# Mutating a minibinder against phosphohistidine phosphatase SixA

The target was phosphohistidine phosphatase SixA from Myxococcota.

Target sequence: MLVTLVRHGDARSSDSDLGDAGRCLSTTGRDEARATGRALAERGVTPTRVWSSPLVRAVQTAELIVGELEYNGVIEARDDVYPDSRPRDLFGALARLDADADVLVVGHMPYMAAAASELLGISVGGFATGAAFRIAVTSAPGSSKSATLVWRWVGRFID

Starting binder sequence: MLKKIKFLGVLIEFKNPKEGIKKLKELAKKIGVKDYKILIKTMKESENPKIQEAAKELKKALKKQ

All structures and binding outcomes here were computed predictions, not assay measurements.

## L8Q

Binder L8 sat in a loop, against target V59 and A77. The predicted effect of L8Q was much weaker binding, so the starting binder remained the working design. The variant could not be placed reliably on the target. Glutamine's polar amide was probably a poor match for those nonpolar neighbours.

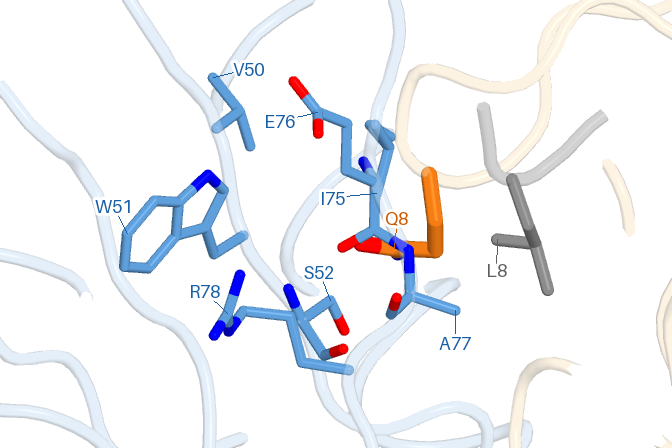
L8Q overlaid on the earlier pose, with the old side chain gray, the new one orange and target residues, including I75, E76 and A77, blue. The close-ups each come from a single predicted structure, whose polar contacts are dashed; some don't hold up in repeat predictions, and the text doesn't count them.

## I31Y and S46N

Binder I31, in the first helix, rested on target P54 and A77, while loop residue S46 hydrogen-bonded to target E63. Together, I31Y and S46N were predicted to be a strongly affinity-reducing change and were dropped. No dependable complex emerged. Tyrosine may have been too bulky, or asparagine may have spoiled the hydrogen bond, but their effects could not be separated.

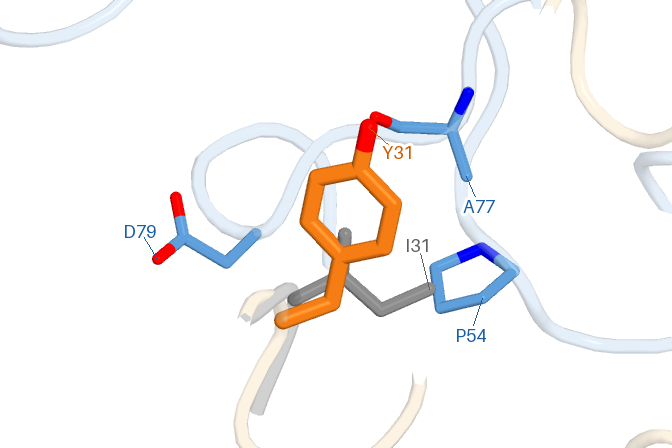
I31Y overlaid on the earlier pose, beside target P54, A77 and D79.

## K41I

Binder K41, in the second helix, formed a salt bridge with target D15 and touched target L18 and G22. The K41I variant's computed affinity stayed about level with the working design, which kept lysine. Isoleucine contacted target L18 and V56. Elsewhere, binder K37 reached target L18 and binder K6 left target V74. New nonpolar contact may have offset the lost salt bridge.

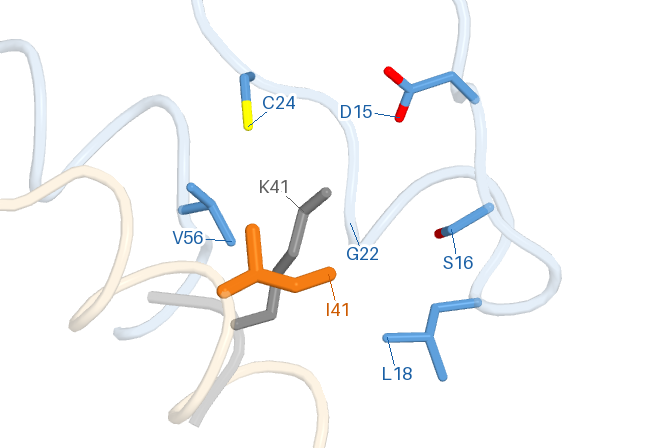
K41I among target D15, L18, G22 and V56.

## K41T

K41T put a small polar residue in place of the same lysine, which reached target D15, L18 and G22. The expected effect was neither stronger nor weaker binding, and lysine stayed. Threonine touched target V56, and binder E47 stopped packing against target E63. With both uncharged replacements tolerated, the salt bridge to target D15 appeared dispensable.

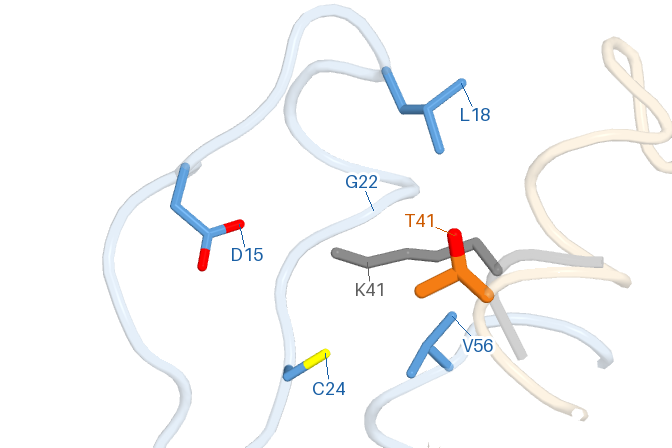
K41T among target D15, L18, G22 and V56.

## L8D

L8D introduced a negative charge where binder L8 met target V59 and A77. In the modelled complex this was an affinity-reducing change, and leucine was retained. The variant's position on the target was uncertain. As with glutamine, the likely cost was taking a polar group out of water to face a hydrophobic patch.

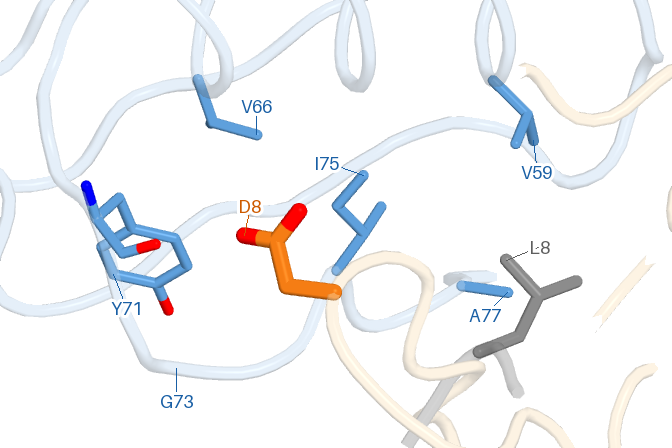
L8D overlaid on the earlier pose, near target V59, I75 and A77.

## S46D and N48L

Both mutations lay in a binder loop, where S46 hydrogen-bonded to target E63 and N48 only grazed it. The double variant's predicted affinity sank far below the working design, and it was set aside. No trustworthy binding geometry was found. Aspartate could have repelled target E63, although a contribution from N48L could not be excluded.

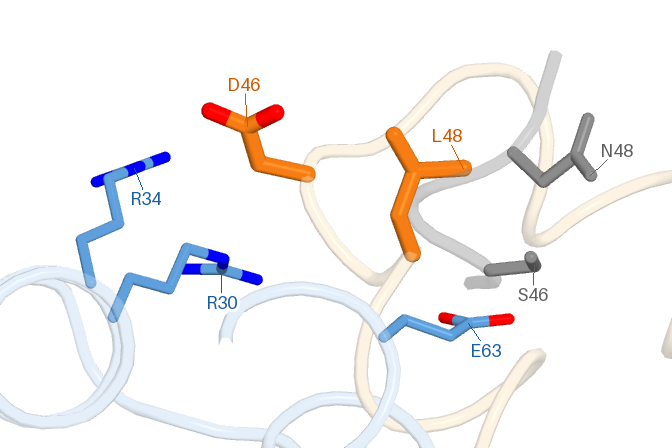
S46D and N48L overlaid on the earlier pose, near target R30, R34 and E63.

## E45G

Binder E45, in the second helix, lay against target C24 and V56, and its backbone hydrogen-bonded to target Q60. The computed effect of E45G was essentially unchanged binding, so it was not adopted. Glycine kept the backbone bond but gave up the packing, and binder I31 lost contact with target A77. The glutamate side chain seemed to add little in this design.

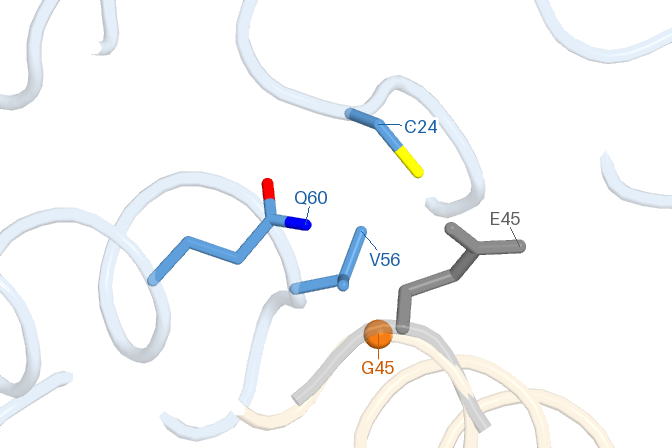
E45G beside target C24, V56 and Q60.

## L8V and E45K

L8V shortened the binder side chain touching target V59 and A77, while E45K reversed the charge beside target C24, V56 and Q60. The pair was computed to be affinity-reducing and was not kept. It gave no reliable pose. Valine may have lacked leucine's reach, though the charge reversal could also have mattered.

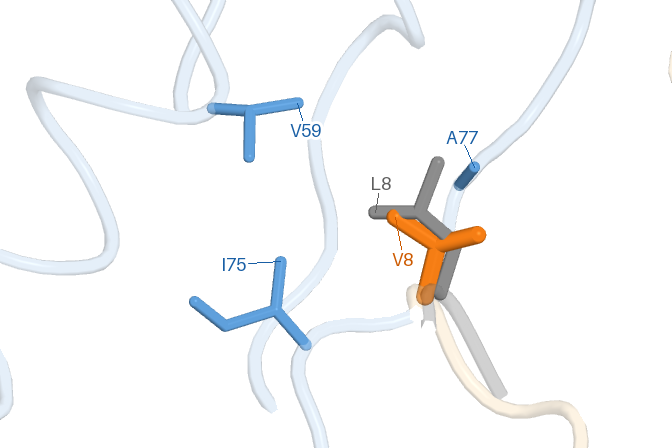
L8V beside target V59, I75 and A77.

## L8F and E45P

L8F enlarged the binder residue facing target V59 and A77. E45P replaced the helical residue that touched target C24 and V56 and bonded to target Q60. This variant's modelled affinity fell far below the working design, which stood unchanged. Its contacts could not be assigned with confidence. The ring may have crowded the leucine site, or proline, which lacks a backbone NH, may have distorted the helix.

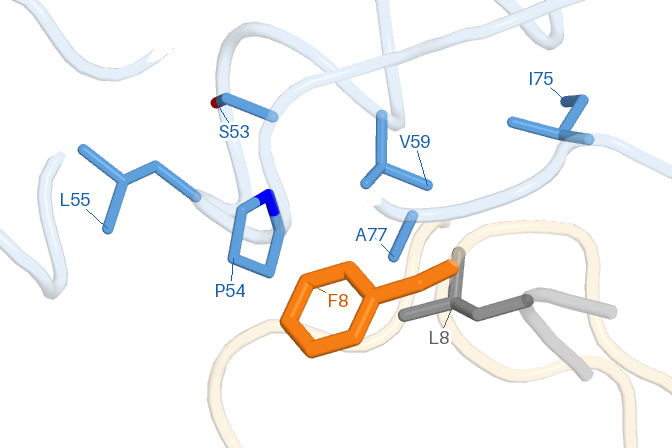
L8F overlaid on the earlier pose, near target P54, V59, I75 and A77.

## T42I

Binder T42, in the second helix, sat against target V56 and V59. The predicted effect of T42I was stronger binding, and this variant became the working design. Isoleucine touched the same valines. Binder K41 also gained contact with target C24, and binder E45 formed a salt bridge with target R30. Isoleucine retains threonine's branched shape but replaces its hydroxyl with an ethyl group, which probably suited this hydrophobic surface better.

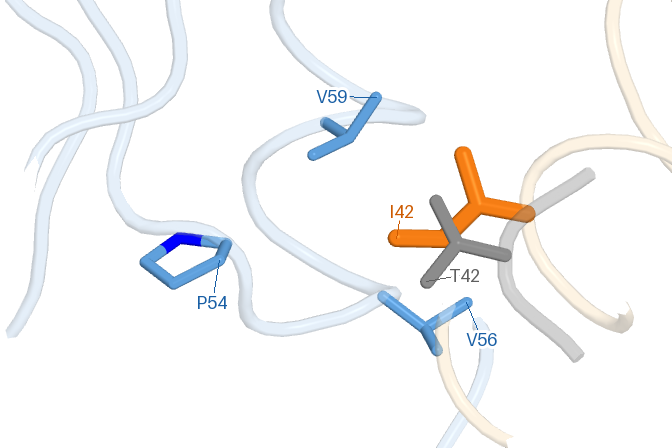
T42I beside target P54, V56 and V59.

## K6R and I38G

Binder K6, in the first strand, touched target V74, while I38, in the second helix, lay on target L18 and A21. K6R with I38G was modelled as a sharply affinity-reducing change and was discarded. The binder adopted a different pose, in which R6 still met target V74 but G38 only brushed target D17 and L18. Lost hydrophobic packing and a more flexible helix were plausible causes, although glycine's effect was not isolated.

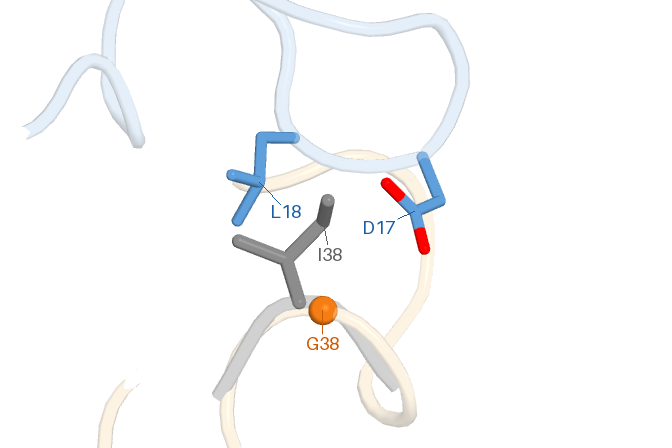
I38G near target D17 and L18, with the old binder overlaid on the new pose.

## K6N and E45F

In the working design, binder K6 contacted target V74, and binder E45 made a salt bridge with target R30 and a hydrogen bond to target Q60. With K6N and E45F, predicted affinity rose far above that design, and both mutations were carried forward alongside T42I.

Binder N6 still rested on target V74, while F45 made only glancing contact with target Q60 and E63. Binder K37 picked up target L18. Binder K41 gained a hydrogen bond to target S16 but lost its salt bridge with target D15 and its contact with target C24. These shifts did not clearly explain so large a gain, and neither mutation could be credited alone.

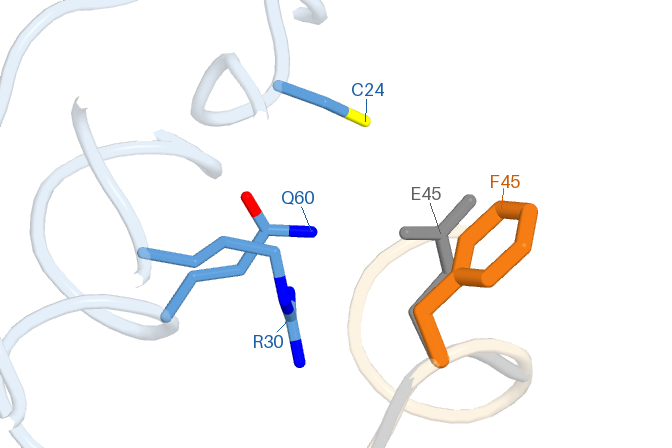
E45F near target C24, R30 and Q60.

## K41R and I42M

Binder K41 now touched target L18 and G22 and hydrogen-bonded to target S16 and the G22 backbone. Binder I42 covered target V56 and V59. The expected effect of K41R with I42M was much weaker binding, so neither was kept.

Arginine traded the bond to target S16 for a salt bridge with D15 and contact with C24, while methionine additionally reached target P54 and L55. Packing was lost between binder K37 and target L18, and between binder E47 and target E63. The longer side chains may have gained local contacts at the expense of the overall fit.

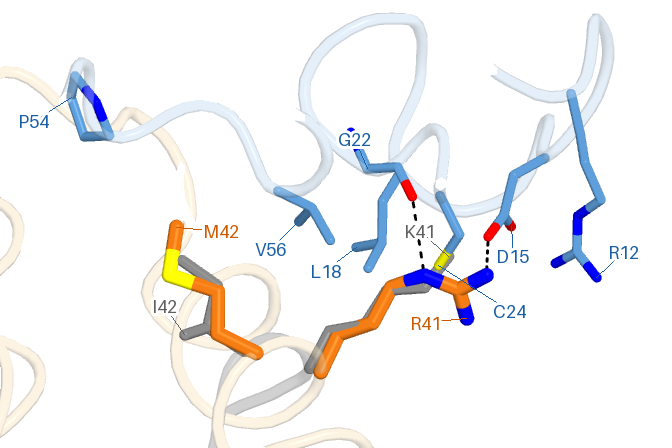
K41R and I42M among target D15, L18, G22, C24, P54 and V56.

## I31M

Binder I31 lay against target P54 and A77, with its backbone hydrogen-bonded to target Y82. I31M was predicted to reduce affinity greatly, and isoleucine stayed. Methionine kept all those contacts, although binder E47 lost its backbone hydrogen bond to target E63. The contacts hardly accounted for the size of the drop. Possibly the more rigid, branched isoleucine seated the binder better.

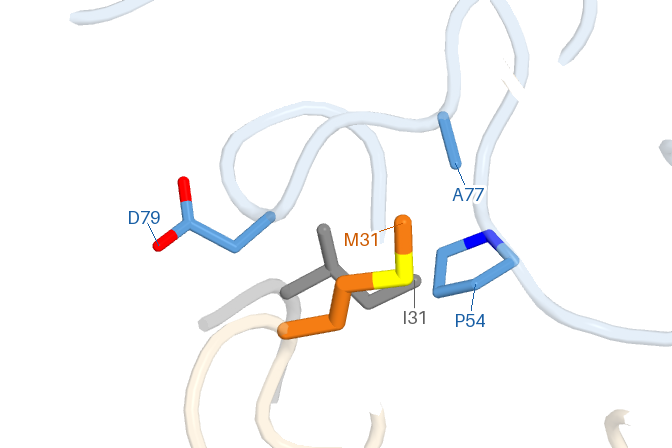
I31M beside target P54, A77 and D79.

## G9V

Binder G9, in the loop with L8, formed a backbone-to-backbone hydrogen bond with target I75. The G9V variant's computed affinity dropped far below the working design, so glycine was retained. No convincing placement was obtained. Glycine permits backbone angles and close approaches that valine does not, and this loop may have needed them to pair with the target.

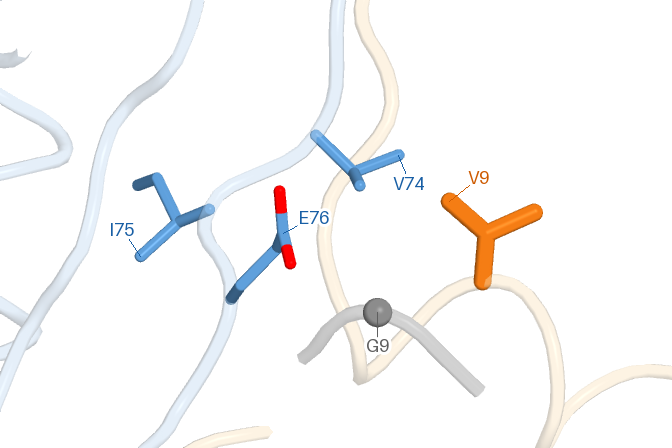
G9V overlaid on the earlier pose, beside target V74, I75 and E76.

## L8F and K41P

Binder L8 touched target V59 and A77 and shared a backbone hydrogen bond with the latter. Binder K41 engaged target S16, L18 and G22. The predicted effect of L8F with K41P was far weaker binding, leaving the working design unchanged. The complex could not be modelled with confidence. Proline may have disrupted the second helix, and since L8F was again paired with a proline, its own cost remained unresolved.

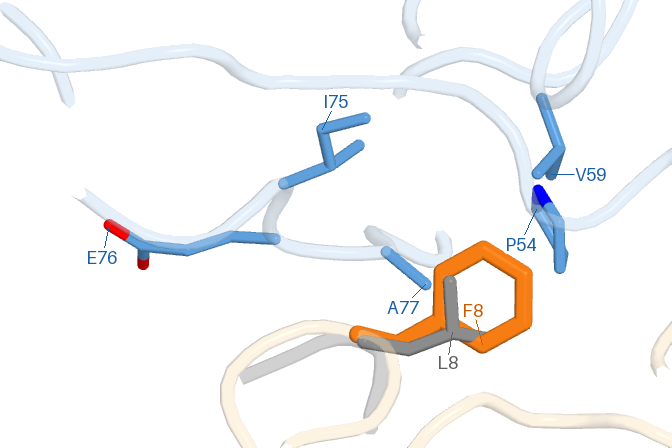
L8F near target P54, V59, I75 and A77.

## The design with K6N, T42I and E45F

The best design overall carried K6N, T42I and E45F, and was predicted to bind far better than the starting binder, with a confidently modelled interface.

Final binder sequence: MLKKINFLGVLIEFKNPKEGIKKLKELAKKIGVKDYKILIKIMKFSENPKIQEAAKELKKALKKQ

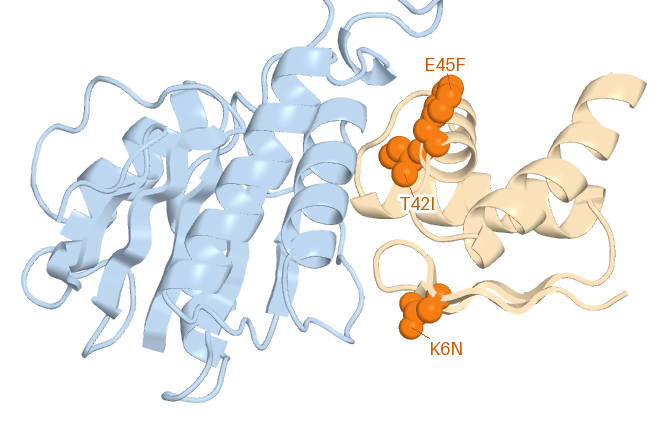
The whole final complex, with the target pale blue, the binder pale orange and the K6N, T42I and E45F side chains as orange spheres.

## What the predictions favored against SixA

The predictions favored aliphatic side chains fitted to the target's hydrophobic surface at P54, V56, V59 and A77: leucine at binder position 8 and isoleucine at 31 and 42. T42I was the only gain traceable to a single mutation. Binder V33 added contact with target P54, and binder I38 covered target L18 and A21.

Hydrogen bonds accompanied this packing. The backbones of binder L8 and G9 paired with target A77 and I75, with glycine favored over valine at 9. The backbones of binder I31 and G32 bonded to target Y82, and binder S46 and E47 held target E63. Salt bridges seemed less important, since binder positions 41 and 45 each tolerated losing their charge. Asparagine at 6 and phenylalanine at 45 were favored as a pair.

The predictions argued against glutamine or aspartate at binder position 8, valine at 9 and methionine at 31. With less certainty, because these mutations came in pairs, they also disfavored resizing binder L8, replacing S46, lengthening residues 41 and 42 together, and placing tyrosine at 31, glycine at 38 or proline in the second helix.